What an ankyrin repeat protein wants from a minibinder

The target is an ankyrin repeat domain-containing protein from Pseudomonadota, and the binder is a helical protein of 88 residues.

Target sequence: MQNLTKEQTLIEAIKQGDFYNVLDLVSQGVDLNFHDENLDTVFSIAAHYGQIKILEYLAANMKKNTHRHIDLSSNH

Starting design: SSSLLRAIKKQRYIDQLKALAARAKGGGNSEEIYAEAREVLKEALEAAGFEEKEAEKIAKEGIERNSKQISVEELLEAIESLVRTLLA

Here is the predicted structure of the unmutated complex.
């Protein structure tokens, strides 16, 4: 029996465009902040597989601090 | 003030995407349209707080993959929706 982590399951759901499985996994609290050896994020994986609606959902659902090396985020 | 700046940038990106959609409808060169859309999306991602290298990767790969799967007009519509979400 193959045991996938929730992160691995999320990646597969993104690749397949399985929007409802993505929603379900996010509701279970899956970690959205992982990076693989290529520094891929859930956002770049979604983009790579053409899943713009999943990308939009992930962006809307995730509260990202805007401190990923962007000077304009320090305006407030 | 950062909220106002974000709103101004959001509207500018949306206007640019609408102009690209009009060019697509008028038979404009798809490769040129994709290149301009990629820059708009990259800038919107950076404005939303993504690192430049990640924003560039997302924009390049997202447009490249989707250009093979949906029409130019459908892609521009999806990008506009994403920009509105990113900079809401």
């Amino acid at each position: 029996m193959q045991n996938l982590t929730k992160e691995q399951t999320l990646i597969e759901a993104i690749k397949q465009g399985d929007f409802y499985n993505v929603l379900d996994l996010v509701s279970q609290g899956v970690d959205l902040n992982f990076h693989d050896e290529n520094l891929d994020t859930v956002f770049s994986i979604a983009a790579h597989y053409g899943q713009i609606k999943i990308l939009e959902y992930l962006a809307a659902n995730m509260k990202k601090n805007t401190h990923r090396h962007i000077d304009l985020s320090s305006n407030h | 003030s950062s909220s106002l700046l974000r709103a101004i940038k959001k509207q500018r990106y949306i206007d640019q995407l609408k102009a690209l959609a009009a060019r697509a409808k008028g038979g404009g060169n798809s490769e040129e349209i994709y290149a301009e859309a990629r820059e708009v999306l990259k800038e919107a991602l950076e404005a939303a707080g993504f690192e430049e290298k990640e924003a560039e990767k997302i924009a390049k790969e997202g447009i490249e993959r989707n250009s093979k799967q949906i029409s130019v007009e459908e892609l521009l519509e999806a990008i506009e929706s994403l920009v509105r979400t990113l900079l809401a």

All structures here, and all gains, losses and ties in binding, are computed rather than measured.

The starting design meets the target mainly through helices 3 and 4. On helix 3, E54 hydrogen-bonds to target T41, K57 forms a salt bridge with target D40, and I58 rests against target F43, S44 and A47. Further along, E61 and R65 engage target H48, and N66 touches target G50 and I52. On helix 4, A78 and L82 cover target I52 and L55, while S81 and T85 hydrogen-bond to target E56. Loop residue F50 leans on target F43. Mutated positions always belong to the binder.

1. We begin with E54Y and T85D. E54 hydrogen-bonds to target T41, while T85 bonds to target E56 and touches A60. If these mutations are engineered into the binder, the target is predicted to find it a far looser partner. No reliable pose emerges. Aspartate beside target E56 could be repelled, but either mutation may be responsible.

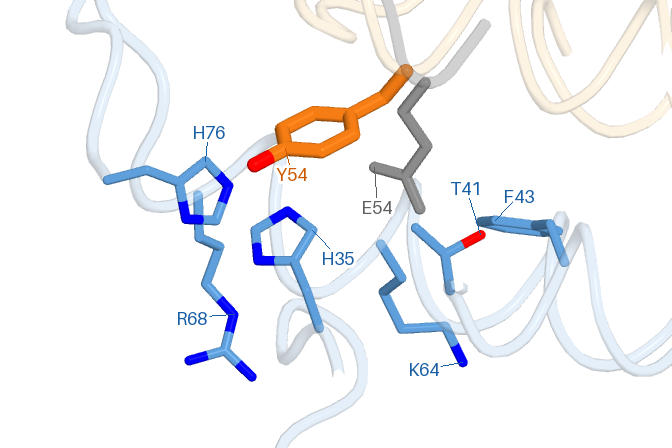
E54Y near target T41 and F43, with the old side chain gray, the new one orange and target residues blue. In every panel, a dashed line is a polar contact in that particular model; some don't hold up in repeat predictions, and the text doesn't count them.

2. Still on the starting design, consider S1M, E46I and E61L. S1 and E46 have no lasting target contact, whereas E61 hydrogen-bonds to target H48. With these three, predicted binding comes out much weaker, and the binder's placement is uncertain. Leucine cannot keep that bond, but the other mutations could disturb the binder itself, so the cause stays open.

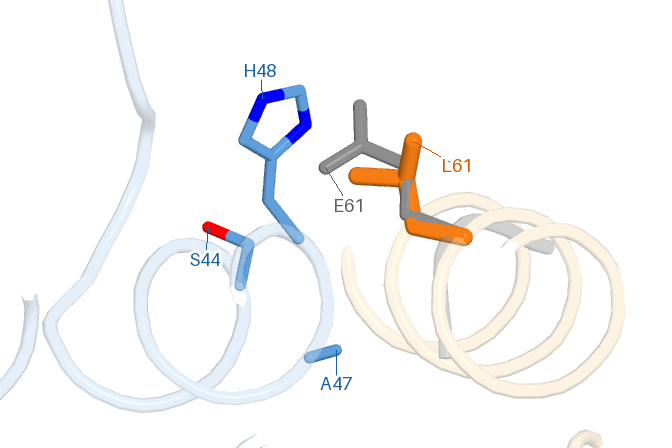
E61L with target S44, A47 and H48.

3. K57F, I58H and E61A change three helix 3 contacts: the salt bridge to target D40, the packing against target F43, S44 and A47, and the bond to target H48. If they are made, binding is expected to be far poorer. No dependable complex forms in the model, plausibly because so much of one helix face changes together.

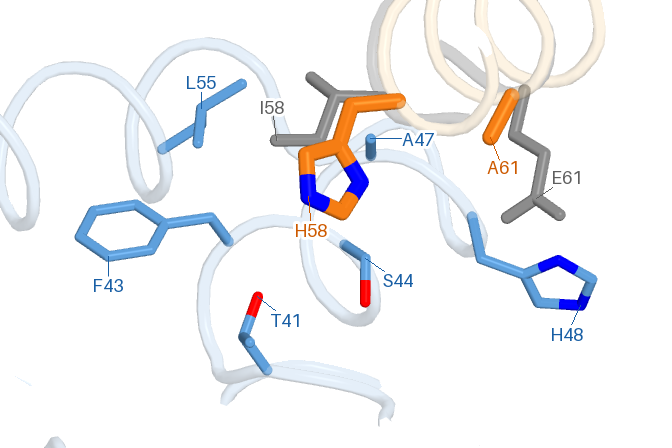
I58H and E61A, laid onto the earlier pose, near target F43, A47 and H48.

4. Next come E51P, at a loop position without a steady target contact, and N66A, which lies against target G50 and I52. The target is predicted to find this variant a tighter partner. A66 keeps both contacts and binder Q69 gains a hydrogen bond to the backbone of target Y49, although E61 packs less against target H48. Alanine may suit this close approach, or proline may stiffen the loop. Both mutations are carried forward.

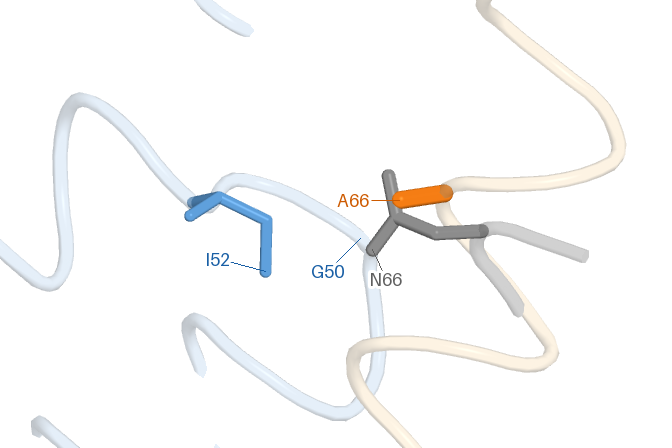
N66A with target G50 and I52.

5. This round combines I58Y, E61R and A88V. I58 touches target F43 and A47, E61 bonds to target H48, and the backbone of A88 bonds to target K63. Computed binding comes out far weaker than for the best design so far, with no trustworthy pose. Tyrosine may be too large for the space at 58, though it is not tested alone.

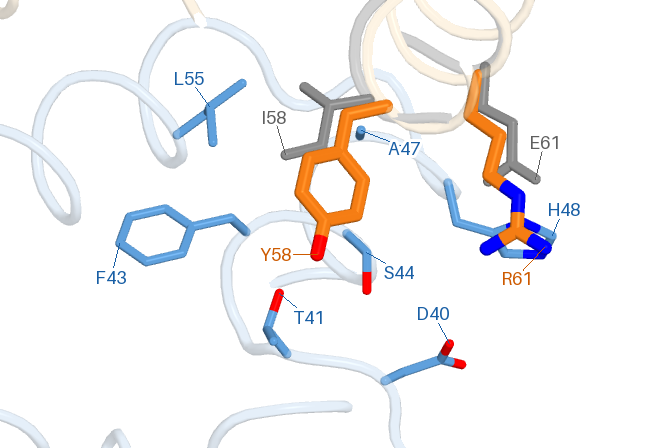
I58Y and E61R, laid onto the earlier pose, near target F43, A47 and H48.

6. Now take E54H and G62Y. E54 bonds to target T41, and G62 only grazes target A47, G50 and I52. If both are made, binding is expected to be much poorer. The model finds no convincing placement. Glycine often allows helices to approach closely, so a tyrosine ring could wedge them apart.

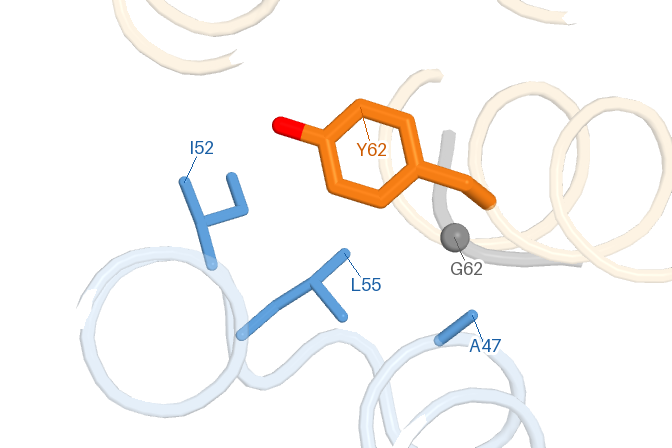
G62Y with target A47, I52 and L55.

7. G62A changes the same glycine, together with R65Q. R65 bonds to the backbone of target H48 and lies along target H48, Y49 and G50. The predicted result is a tighter partner for the target. A62 nestles against target A47 and forms a backbone-to-backbone hydrogen bond with it. Q65 touches only target H48, which E61 packs against again. A methyl group may fill a small gap while stabilizing the helix, though the credit cannot be divided. Both mutations are kept.

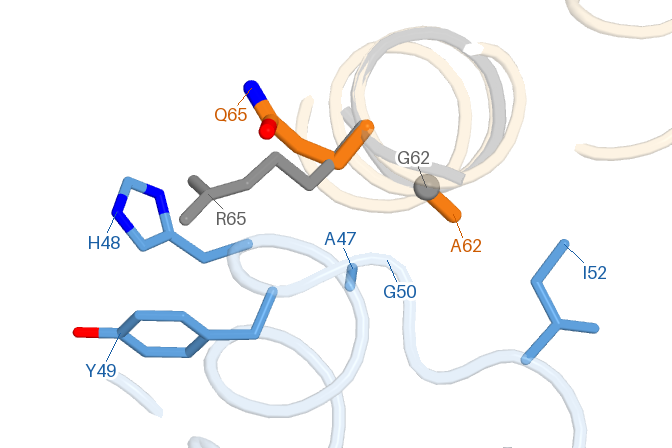
R65Q and G62A with target A47, H48, Y49, G50 and I52.

8. A48S and L75V alter residues that just brush target L72 and I52, respectively. With them, predicted binding comes out about equal to the best design so far. Neither new side chain holds a target contact, suggesting that the old ones contribute little. The pair is not adopted.

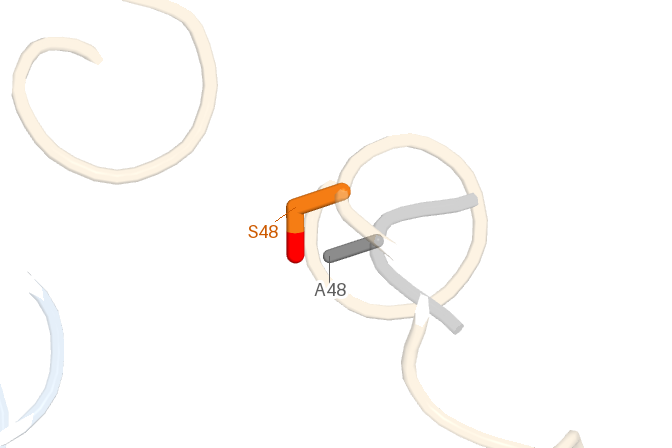
A48S, with no target residue close enough to be drawn.

9. Consider F50Y and I58E. F50 rests on target F43 and L72, and I58 on target F43, S44 and A47. If these are introduced, binding is expected to be far poorer, and the pose becomes unreliable. Burying a carboxylate against a largely nonpolar surface is costly, which may explain it. The added hydroxyl at 50 could also contribute.

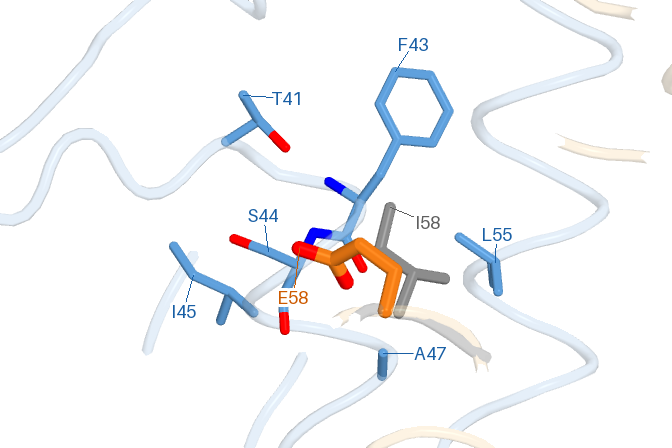
I58E, laid onto the earlier pose, near target F43, S44, A47 and L55.

10. F50M and I58V change those same two contacts, while A66M replaces the alanine against target G50 and I52. The target is predicted to find this binder a looser partner. The pose shifts: M50 touches target F43 and M62, V58 trades target A47 for L55, and M66 keeps only target I52. New contacts appear elsewhere, but A62 leaves target A47 and Q69 loses its bond to target Y49. All three substitutes are nonpolar, so shape seems to matter too.

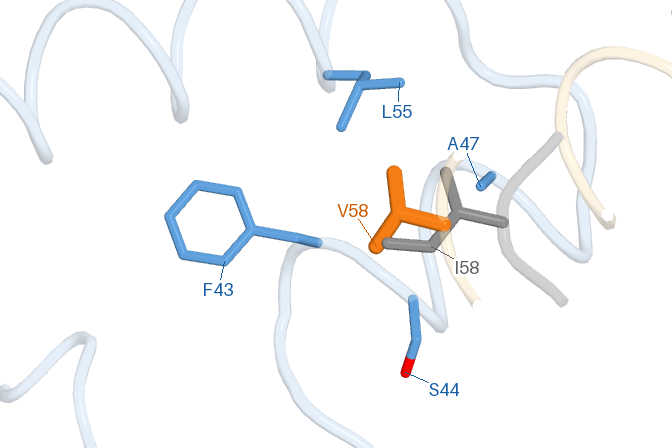
I58V with target F43, S44, A47 and L55.

11. Here the mutations are E54L, L82R and L86M. E54 bonds to target T41, L82 sits against target L55 and E56, and the backbone of L86 bonds to target K63. Computed binding comes out much weaker, without a credible pose. Leucine cannot replace the bond to target T41, and arginine may be poorly accommodated against target L55 despite the acid nearby.

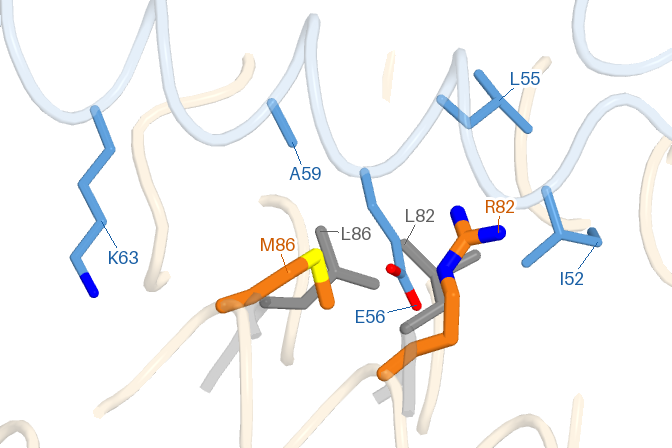
L82R and L86M with target I52, L55, E56, A59 and K63.

12. We turn to P51S and Q69N. In the best design so far, P51 touches target L72 and S73, and Q69 bonds to the backbone of target Y49. If both are made, binding is expected to be comparable. Neither replacement keeps a steady target contact, so these peripheral interactions appear dispensable. The design stays as it was.

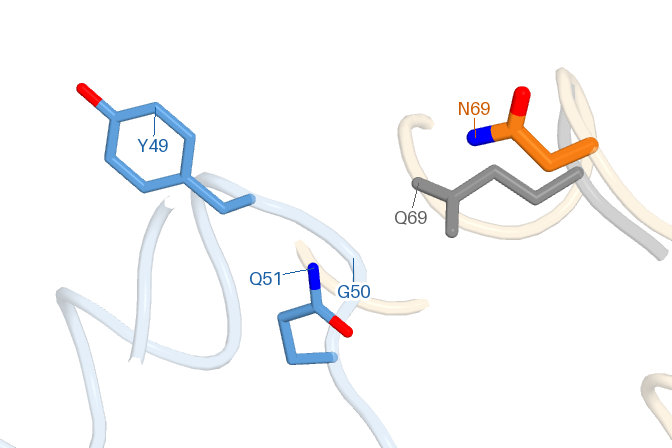
Q69N with target Y49, G50 and Q51.

13. P51T is paired with L86W, changing the contact with target L72 and S73 and the residue whose backbone bonds to target K63. The modelled variant is a far looser partner, with no well-defined placement. Since serine is tolerated at 51, the bulky tryptophan is the likelier cause, although threonine is not cleared.

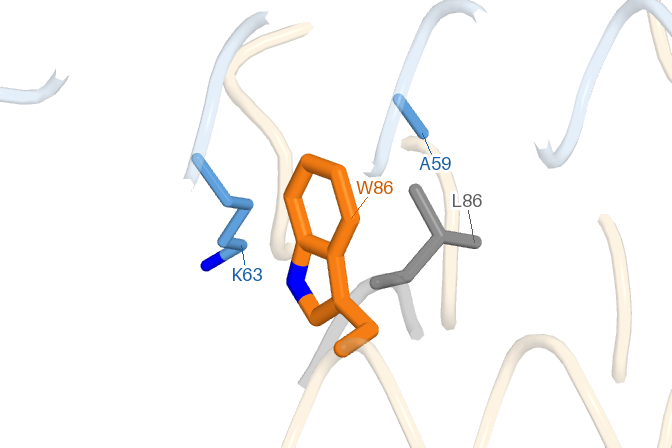
L86W, laid onto the earlier pose, with target A59 and K63.

14. Take E54N, I58L and A78W. E54 bonds to target T41, I58 meets target F43, S44 and A47, and A78 meets target I52. With these, predicted binding comes out far weaker. The binder shifts, leaving N54 just grazing target D40 and both L58 and A62 off target A47. W78 spreads across target I52, L55 and E56, and Q69 moves its bond from target Y49 to G50. The extra packing apparently cannot make up for displacing helix 3.

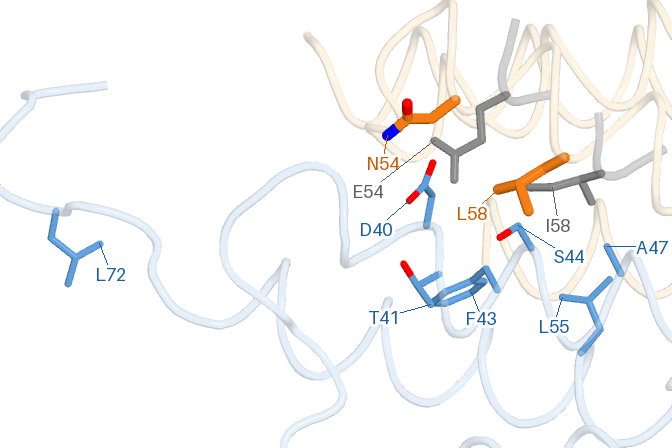
I58L and E54N near target D40, T41, F43, S44 and A47.

15. I58K and A78S replace the side chains resting on the target F43 patch and on target I52. If they are made, binding is expected to be much poorer. No reliable pose is found. Both put polar groups against nonpolar surface, and burying the lysine charge is probably the greater cost.

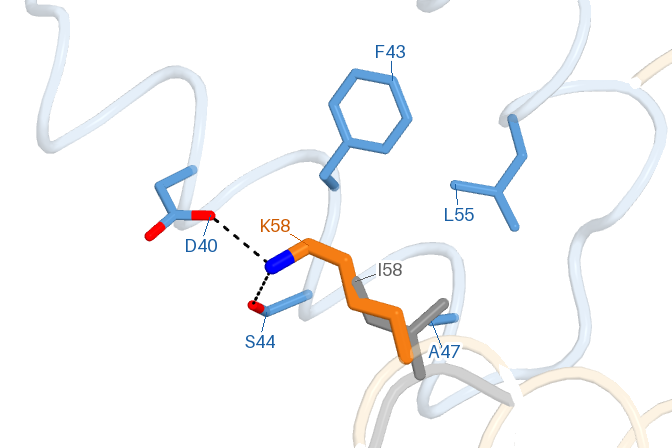
I58K with target D40, F43, S44, A47 and L55.

16. E54Q and A62K alter the hydrogen bond to target T41 and the close fit against target A47. The target is predicted to find this a far looser partner, and the model cannot place it with confidence. Glutamine can still hydrogen-bond, so suspicion falls more on lysine, which like tyrosine may be too large at 62. The lost charge at 54 could matter as well.

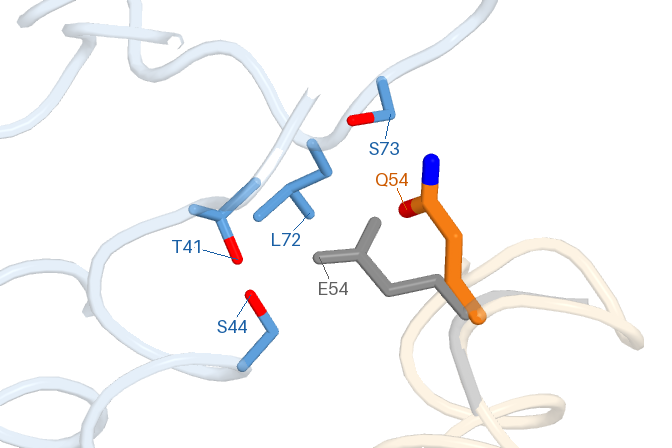
E54Q, laid onto the earlier pose, with target T41, S44, L72 and S73.

17. Next are F50R and E61K. F50 lies on target F43 and L72, and E61 now packs against target A47 and H48. Computed binding comes out far weaker than for the best design so far, with an uncertain pose. Both mutations bring positive charge to packing sites, which may be hard to accommodate.

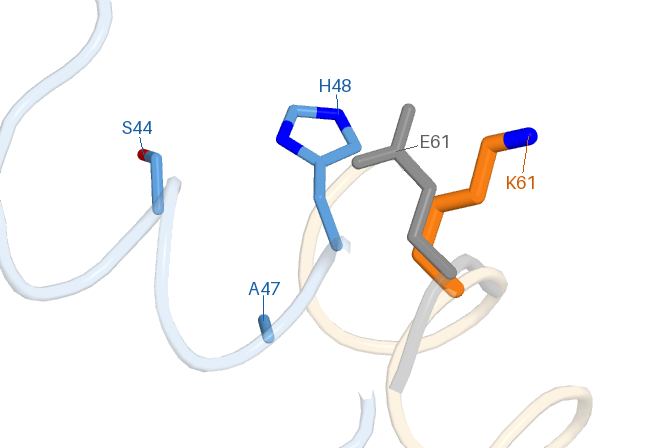
E61K with target S44, A47 and H48.

18. I58G and E61Y change neighbors on helix 3 that share target A47, with I58 also covering target F43 and S44, and E61 covering target H48. If both are made, binding is expected to be far poorer. No dependable pose remains. Glycine probably leaves a cavity and loosens the helix, obscuring any effect of tyrosine.

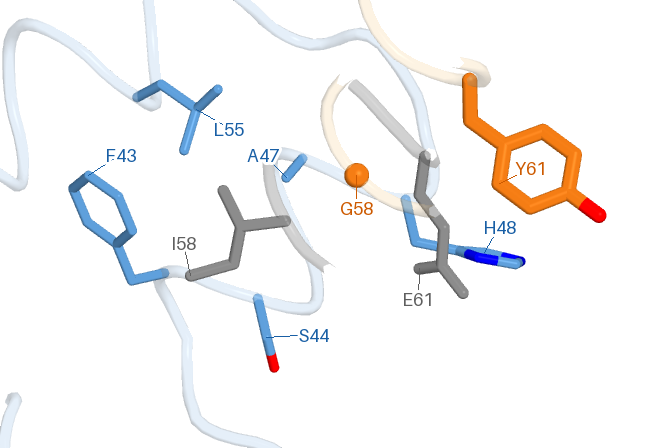
E61Y and I58G, with target F43, S44, A47, H48 and L55.

19. This round brings K53R, E61L and A78Q. K53 has no lasting target contact, E61 lies against target A47 and H48, and A78 against target I52. The target is predicted to find this variant a tighter partner. L61 keeps both contacts, Q78 reaches target K53 as well as I52, and R53 stays off the target. A62 loses its backbone bond but still touches target A47. Leucine may suit a site now used for packing, while glutamine adds reach. E61L also appears in round 2, so the accompanying mutations or the changed background evidently matter. All three are kept.

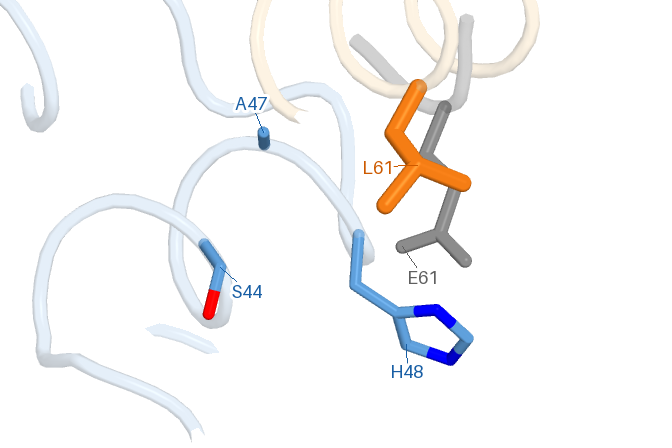
E61L with target S44, A47 and H48.

The design from round 19 is the best overall, carrying E51P, K53R, E61L, G62A, R65Q, N66A and A78Q. It has a confidently modelled interface and is predicted to bind far better than the start.

Final design: SSSLLRAIKKQRYIDQLKALAARAKGGGNSEEIYAEAREVLKEALEAAGFPEREAEKIAKLAIEQASKQISVEELLEQIESLVRTLLA

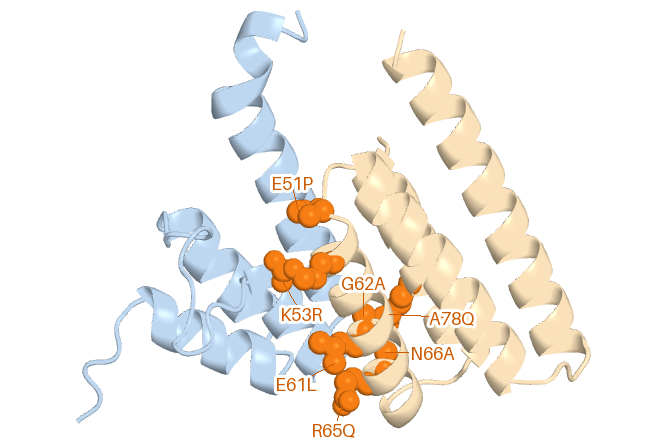
The whole final complex, with the target pale blue, the binder pale orange and side chains that differ from the start as orange spheres.

What does this target want? Because the mutations come in groups, advice on any one position is an inference. The predictions favor a nonpolar center over target F43 and A47, supplied by binder F50, I58 and L61. Every variant that replaces I58 fares worse, even with valine or leucine. They favor alanine at 62 and 66, where helix 3 passes close to target A47, G50 and I52, and glutamine at 65 against target H48. On helix 4, Q78 and L82 cover the surface around target I52 and L55.

Around this center, the predictions favor keeping the polar partners: E54 for target T41, K57 for target D40, and S81 and T85 for target E56. E54 is never replaced without a predicted loss, whereas the contacts at 48, 51, 69 and 75 seem optional. The modelled results argue against charge at 50 or 58, positive charge at 61 or 82, an acid facing target E56, and bulky side chains at 62, 78 or 86. Above all, they favor side chains that fit while leaving helix 3 seated against target A47.